Side-chain substitutions in a nanobody against the toxin RelG

The target, the bacterial toxin RelG, has the sequence: MACYKIQWKSSAAREVRKLPKDVIQRVIQRIEALVQNPFPSGARKMATVPGAFRLRVGDYRIIYRVYDKELVIEVIRVGHRRDIYDG

The starting binder, a nanobody of 123 residues, has the sequence: QLQLVESGGGLVQPGGSLRLSCEASGFSVSTYWMGWYRQAPGKQRELVAFIIGGHGTSYADSVKGRFTISRDNAKNTVYLQMNSLRPEDTAIYYCAKDNILPNSESTDEEDYWGKGTPVTVSS

Predicted complex (target, then binder):
Amino acid sequence: MACYKIQWKSSAAREVRKLPKDVIQRVIQRIEALVQNPFPSGARKMATVPGAFRLRVGDYRIIYRVYDKELVIEVIRVGHRRDIYDG
Amino acid sequence: QLQLVESGGGLVQPGGSLRLSCEASGFSVSTYWMGWYRQAPGKQRELVAFIIGGHGTSYADSVKGRFTISRDNAKNTVYLQMNSLRPEDTAIYYCAKDNILPNSESTDEEDYWGKGTPVTVSS
């Protein structure tokens, strides 16, 4: 069973800290589950960013990239759905 | 009751290395987001490195590739390995606990900071 490491872009780490605390907890739980399964059924592949996926947490979105060879998940963005497509 | 005690700071030449330690008491370092901030004279405190959740890490862009955060749960200690040090890394380094827990109806738990350990990088 693969065991991925999670690395956060510094900008994403700043974004997650600004979310409501209850949202932070739900977001972290979804991200931690990626350690065991980086491709859960709720993940959608992003056409414009190679290896990037999107997850939903209520009105919020997690954008992450999977590096299969390195066994790394990189969290790129976390934010409200309204804000995600500006960056 | 809660304490974070930083150590390992000092004077080092550019290109050198230091390992900072943060020993915690009153709580488990495995439970919370743990990490390091730094503050240079006349500047705002900035985030350096954090362990986020159980498996995640984050680094400031200015230290990525040079600094490595880790923790030893048996010693209740968080480390910051600092390599390839530069004069701009000169600062007081603070260990920090970020209180991100599952939903609670009432909590007095807050982020917490140590007293800091000074690091000077000078030729």

Residues are numbered sequentially along each chain, not by an antibody scheme. The site on RelG combines a strand, K5 to W8, with a helical surface that mixes nonpolar residues (V16, I24, I28, V35) and polar or charged ones (R17, K21, Q25, E32). The binder's CDR2 loop meets the strand and target E32, while W33 in CDR1 rests against target V16, R17, I24 and I28. In CDR3, D98 forms a salt bridge with target R17, and I100 lies against target I24.

All structures and binding effects described here are computed, not measured. Each variant is made from the running best, initially the starting design, and compared with it.

The first variant, G56M, replaces a CDR2 glycine that lightly contacts target I6, W8 and E32. The modelled interaction gets much weaker, and no reliable binding pose emerges. Glycine has only a hydrogen for a side chain, so a likely explanation is that the loop passes too close to the target to admit methionine.

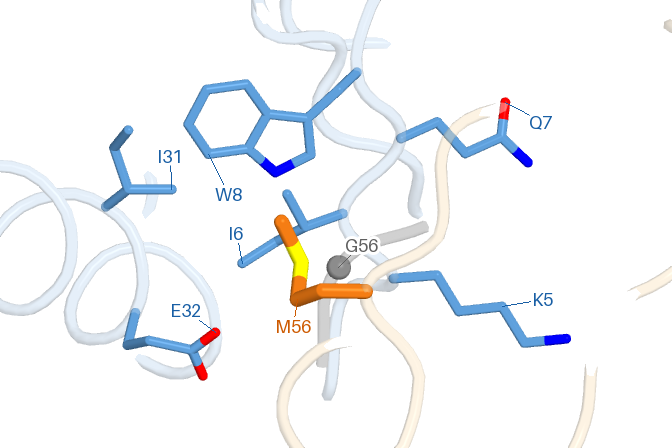
G56M is laid onto the earlier pose, with the old residue in gray, the new side chain in orange and target residues, including I6, W8 and E32, in blue. Here and below, any dashes link polar atoms that lie close in one sampled model; some don't hold up in repeat predictions, and the text doesn't count them.

Next door, H55I replaces a histidine that contacts target E32 and V35 and hydrogen-bonds to E32 through both backbone and side chain. The substitution is predicted to be strongly deleterious, leaving the binder's placement uncertain. Isoleucine's side chain cannot donate a hydrogen bond, which probably makes it a poor partner for the glutamate.

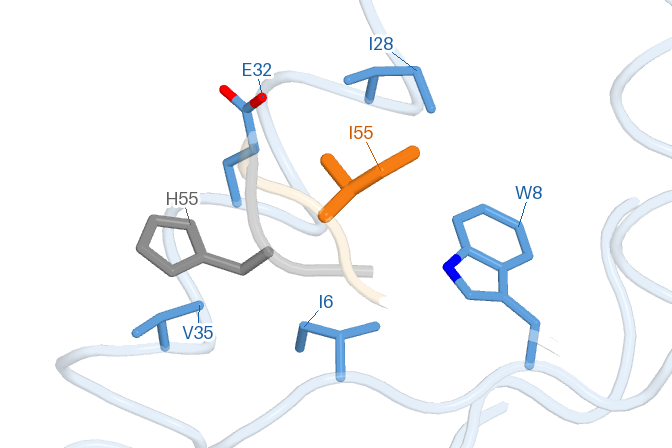
H55I is shown with target I6, W8, I28, E32 and V35.

In CDR3, L101T exchanges a leucine that grazes target Q25 for a smaller, polar residue. The predicted effect is neutral, and the leucine stays. Threonine only brushes target L19 and K21, suggesting that neither side chain contributes much.

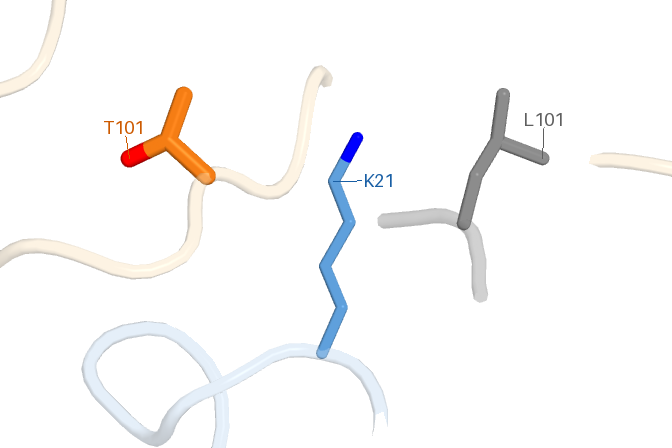
L101T is shown near target K21, with the old binder laid onto the new pose.

F50W+T57I alters two CDR2 residues: F50 lies against target R17, and the backbone of T57 hydrogen-bonds to the backbones of target I6 and W8. The modelled interaction gets weaker, with no dependable pose. The larger ring may crowd R17, or isoleucine may disturb the backbone pairing, but the two effects cannot be separated.

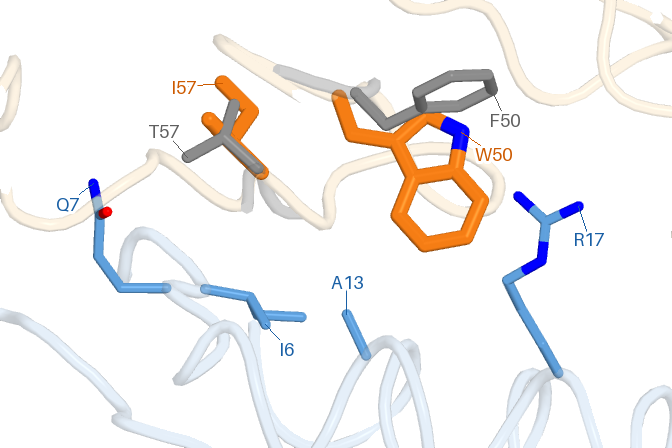
F50W+T57I is shown with target I6, Q7, A13 and R17.

G53Y+G56H puts rings in place of two CDR2 glycines. G53 sits at the edge of contact with target I28 and E32, as G56 does with I6, W8 and E32. The pair is predicted to be strongly deleterious, and the binder cannot be placed with confidence. Either ring could collide with the target or distort the loop.

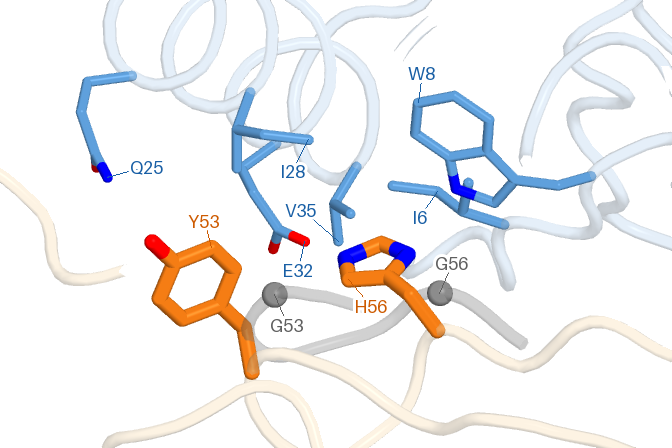
G53Y+G56H is laid onto the earlier pose near target I6, W8, I28 and E32.

G56Y+I100S changes the glycine beside the target strand together with the CDR3 isoleucine that rests on target I24. A much weaker modelled interaction results, without a trustworthy pose. Serine offers less nonpolar surface to I24, although crowding at position 56 could explain the loss by itself.

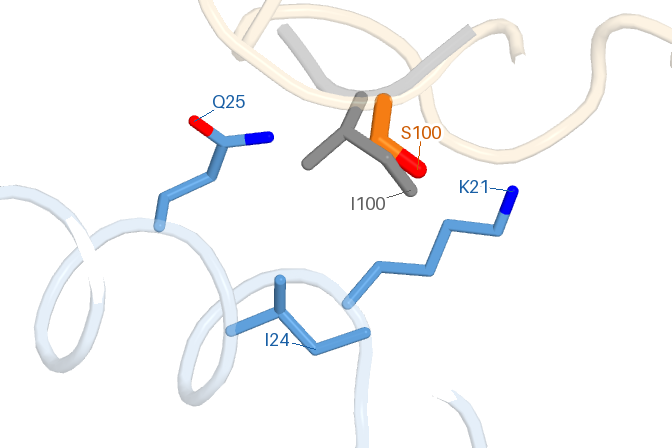
The I100S substitution is laid onto the earlier pose beside target K21, I24 and Q25.

G56A adds just a methyl group to the glycine that skims target I6, W8 and E32. This is predicted to be strongly deleterious, and the pose is again unresolved. Since alanine fares badly just as methionine does, the position may have no room for any side chain, or may need backbone angles that only glycine adopts easily.

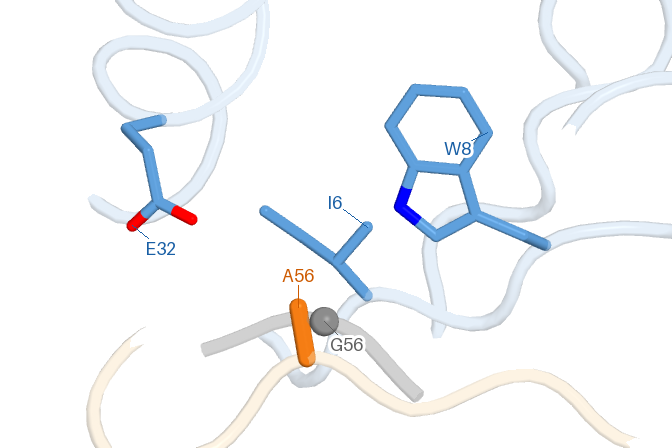
G56A is laid onto the earlier pose beside target I6, W8 and E32.

F50D+G53L replaces the phenylalanine against target R17 with an acid, and the glycine bordering target I28 and E32 with leucine. The modelled interaction gets much weaker, and the binder finds no well-defined position. Aspartate could in principle pair with the arginine, but it gives up the broad face of the ring, while leucine may be too bulky for position 53. Either substitution could be responsible.

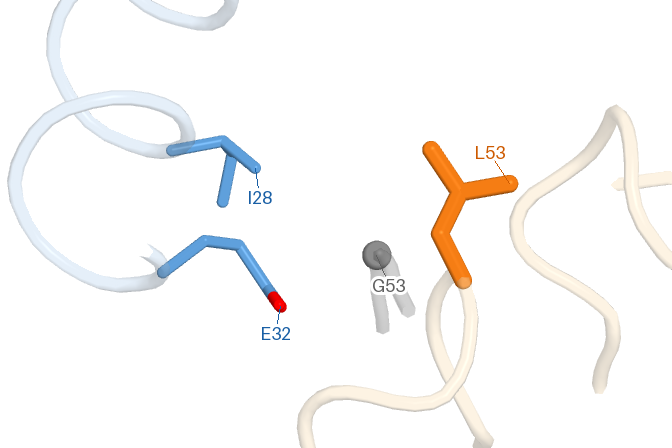
The G53L substitution is laid onto the earlier pose beside target I28 and E32.

S104G removes the side chain of a CDR3 serine that has no consistent contact with the target. The modelled interaction gets much stronger, and this variant becomes the running best. G104 lightly touches target K21, I24, Q25 and I28. Elsewhere, binder S106 now rests against target K21 and binder H55 gains a backbone-to-backbone hydrogen bond with target I6, while binder W33 loses its contact with target I24. Glycine's own contacts are slight, so it probably helps by letting the loop settle closer to the helix.

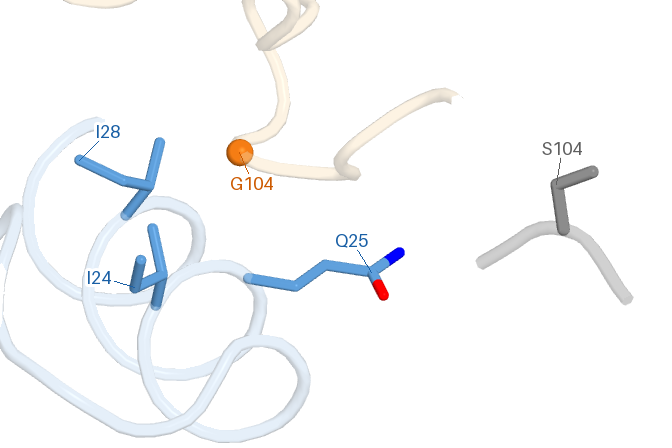
S104G is shown near target I24, Q25 and I28, with the old binder laid onto the new pose.

With G104 carried forward, I52L changes a CDR2 isoleucine that nestles against target W8 and A13. The substitution is predicted to be strongly deleterious, and no convincing pose remains. The two residues are isomers, so shape is the likely cause: leucine branches one carbon farther from the backbone and may fit this space poorly.

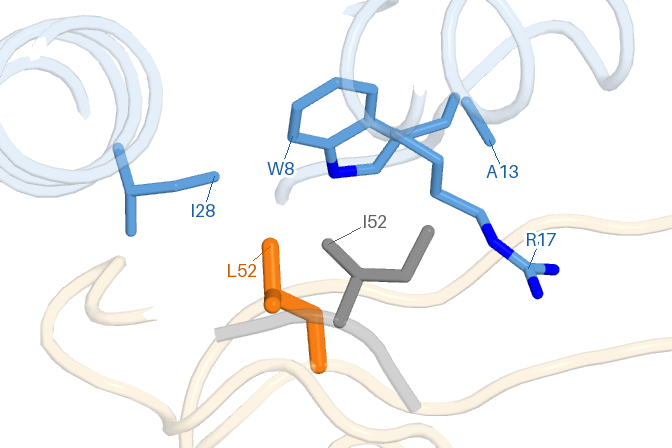
I52L is shown with target W8, A13, R17 and I28.

G56N places a polar amide at the glycine that still grazes target I6, W8 and E32. The modelled interaction gets much weaker, and the binder's placement is in doubt. Asparagine tolerates some of glycine's unusual backbone angles better than most residues do, so this result, taken with that for alanine, points toward a lack of space beside the target strand.

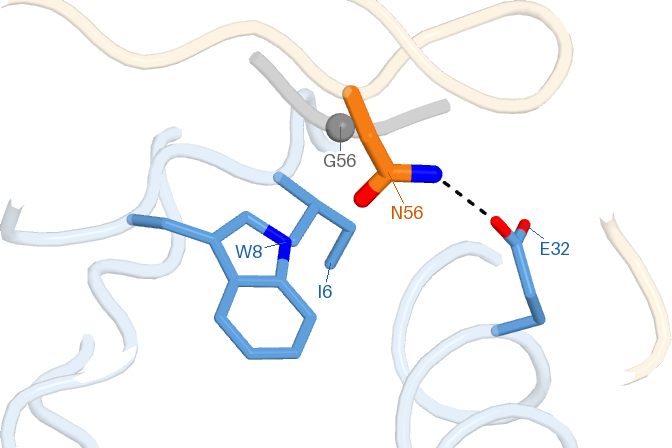
G56N is shown with target I6, W8 and E32.

E105Q removes the charge from a CDR3 glutamate that makes only glancing contact with target Q25. The change is predicted to be neutral, and the running best keeps E105. Glutamine lies more fully against Q25, yet the added contact brings no evident benefit. The charge at this position appears to matter little.

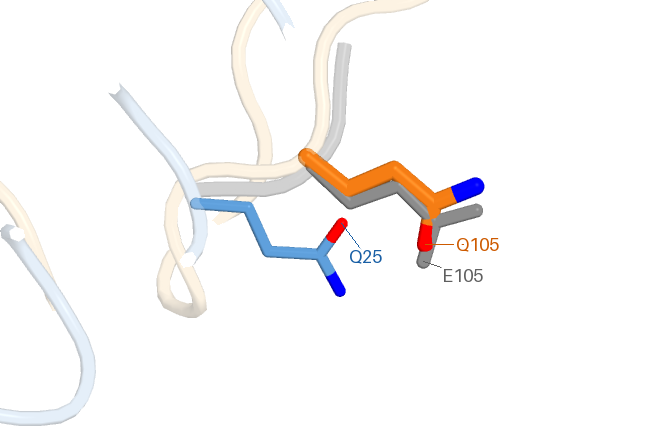
E105Q is shown beside target Q25.

W33F+G104S shrinks the CDR1 ring that covers target V16, R17 and I28, and returns serine to the position where glycine brushes target K21, I24, Q25 and I28. Together the substitutions are predicted to be strongly deleterious. The binder shifts, with F33 against target R17, I24 and I28 but no longer V16, and binder L101 now against R17. S104 has no persistent contact, and binder S106 loses its hold on target K21. Undoing S104G could account for the loss alone, so the effect of the smaller ring remains uncertain.

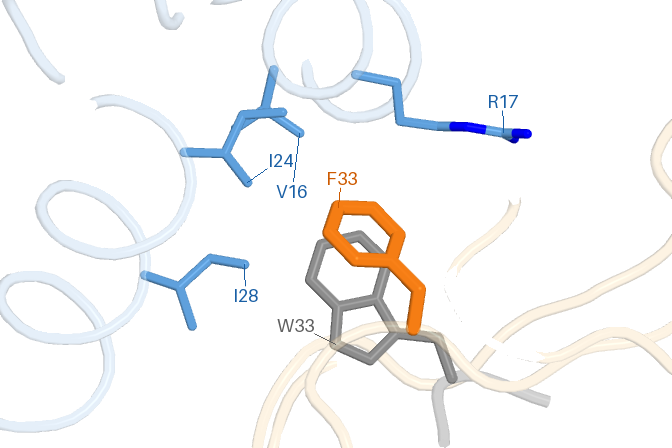
The W33F substitution is shown with target V16, R17, I24 and I28.

H55G+N103S alters both CDR2 and CDR3. H55 pairs its backbone with that of target I6, hydrogen-bonds to target E32 and lies against E32 and V35, whereas N103 only skims target Q25, I28 and Q29. The modelled interaction gets much weaker, and no reliable pose is found. Loss of the histidine ring is the likelier cause, given the result for H55I, although a contribution from serine cannot be excluded.

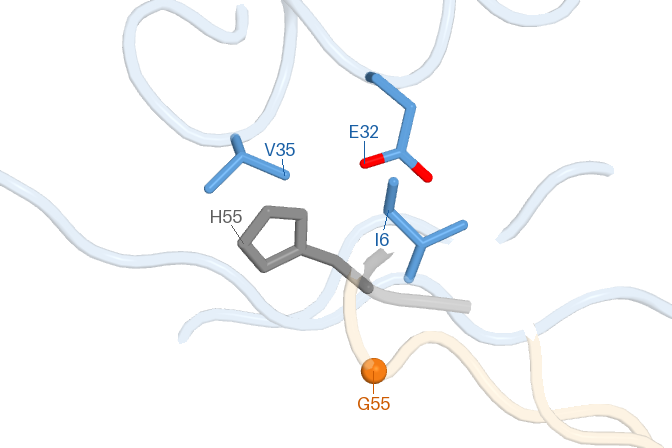
The H55G substitution is laid onto the earlier pose beside target I6, E32 and V35.

H55Q+N103D changes the same two positions, putting an amide in place of the histidine bonded to target I6 and E32, and an acid in place of the asparagine near target Q25, I28 and Q29. This variant is predicted to be deleterious. Q55 rests against target I6 but keeps neither the histidine's hydrogen bonds nor its packing with E32 and V35. D103 has no lasting contact, while binder W33 regains target I24. Glutamine can donate hydrogen bonds, so the geometry of the histidine ring may matter as well as its polarity, though the new charge at position 103 could also contribute.

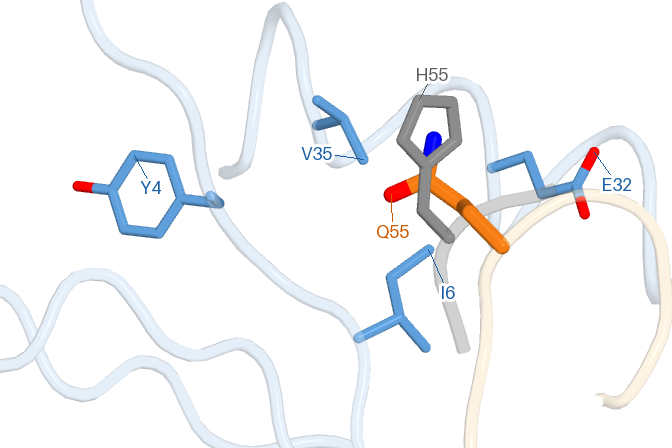
The H55Q substitution is shown with target Y4, I6, E32 and V35.

G54Y+S106V adds a ring to the CDR2 glycine whose backbone hydrogen-bonds to target E32, and puts a nonpolar residue in place of the CDR3 serine against target K21. The modelled interaction gets stronger, and the variant becomes the running best. Y54 keeps the backbone hydrogen bond and also packs against E32, while V106 contacts both K21 and I24 of the target. Binder G104 gains a backbone-to-backbone hydrogen bond with target Q25, and binder I52 loses contact with target A13. Valine plausibly suits I24 and the hydrocarbon stem of K21, and tyrosine may bury more surface around E32, but neither substitution can be credited separately.

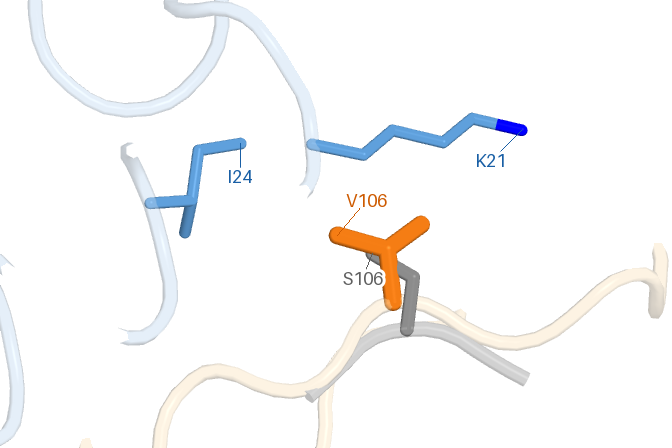
The S106V substitution is shown with target K21 and I24.

The best design overall is G54Y+S104G+S106V. Its modelled interaction is much stronger than that of the starting design, and its interface is predicted with confidence. Its sequence is: QLQLVESGGGLVQPGGSLRLSCEASGFSVSTYWMGWYRQAPGKQRELVAFIIGYHGTSYADSVKGRFTISRDNAKNTVYLQMNSLRPEDTAIYYCAKDNILPNGEVTDEEDYWGKGTPVTVSS

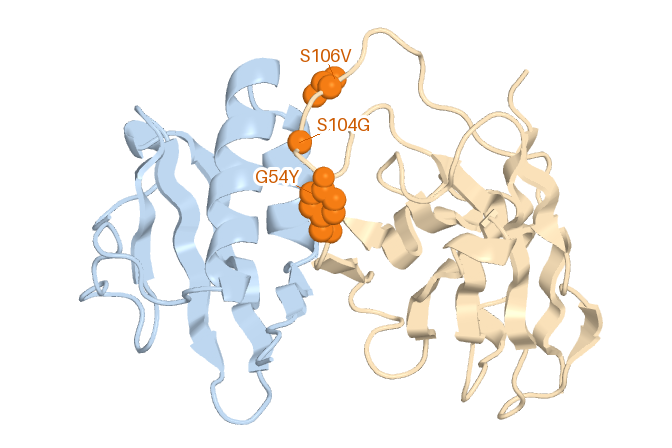
The whole final complex is shown with the target in pale blue, the binder in pale orange and the substitutions G54Y, S104G and S106V as orange spheres.

Against this face of RelG, the predictions favor a CDR2 loop that runs close along the target strand, with backbone hydrogen bonds from binder H55 and T57 to target I6 and from T57 to target W8. They favor isoleucine at binder position 52 against target W8, histidine at 55 to engage target E32 and V35, and glycine at 56. Position 54 can carry a tyrosine while keeping its backbone bond to E32. On the helical surface, the favored design lays W33 across target V16, R17 and I28 and pairs the acidic D98 with R17. Glycine at binder position 104 gives the clearest predicted gain, probably by letting CDR3 approach target Q25, and a small nonpolar side chain at 106 fits against target K21 and I24.

The predictions argue against adding a side chain at binder position 56, even a methyl group, against replacing H55, and against moving the branch of I52. Replacing F50 or T57, or adding bulk at G53, also appears unfavorable, although these substitutions occur only in pairs. Positions 101 and 105 tolerate the substitutions tried, without a predicted gain.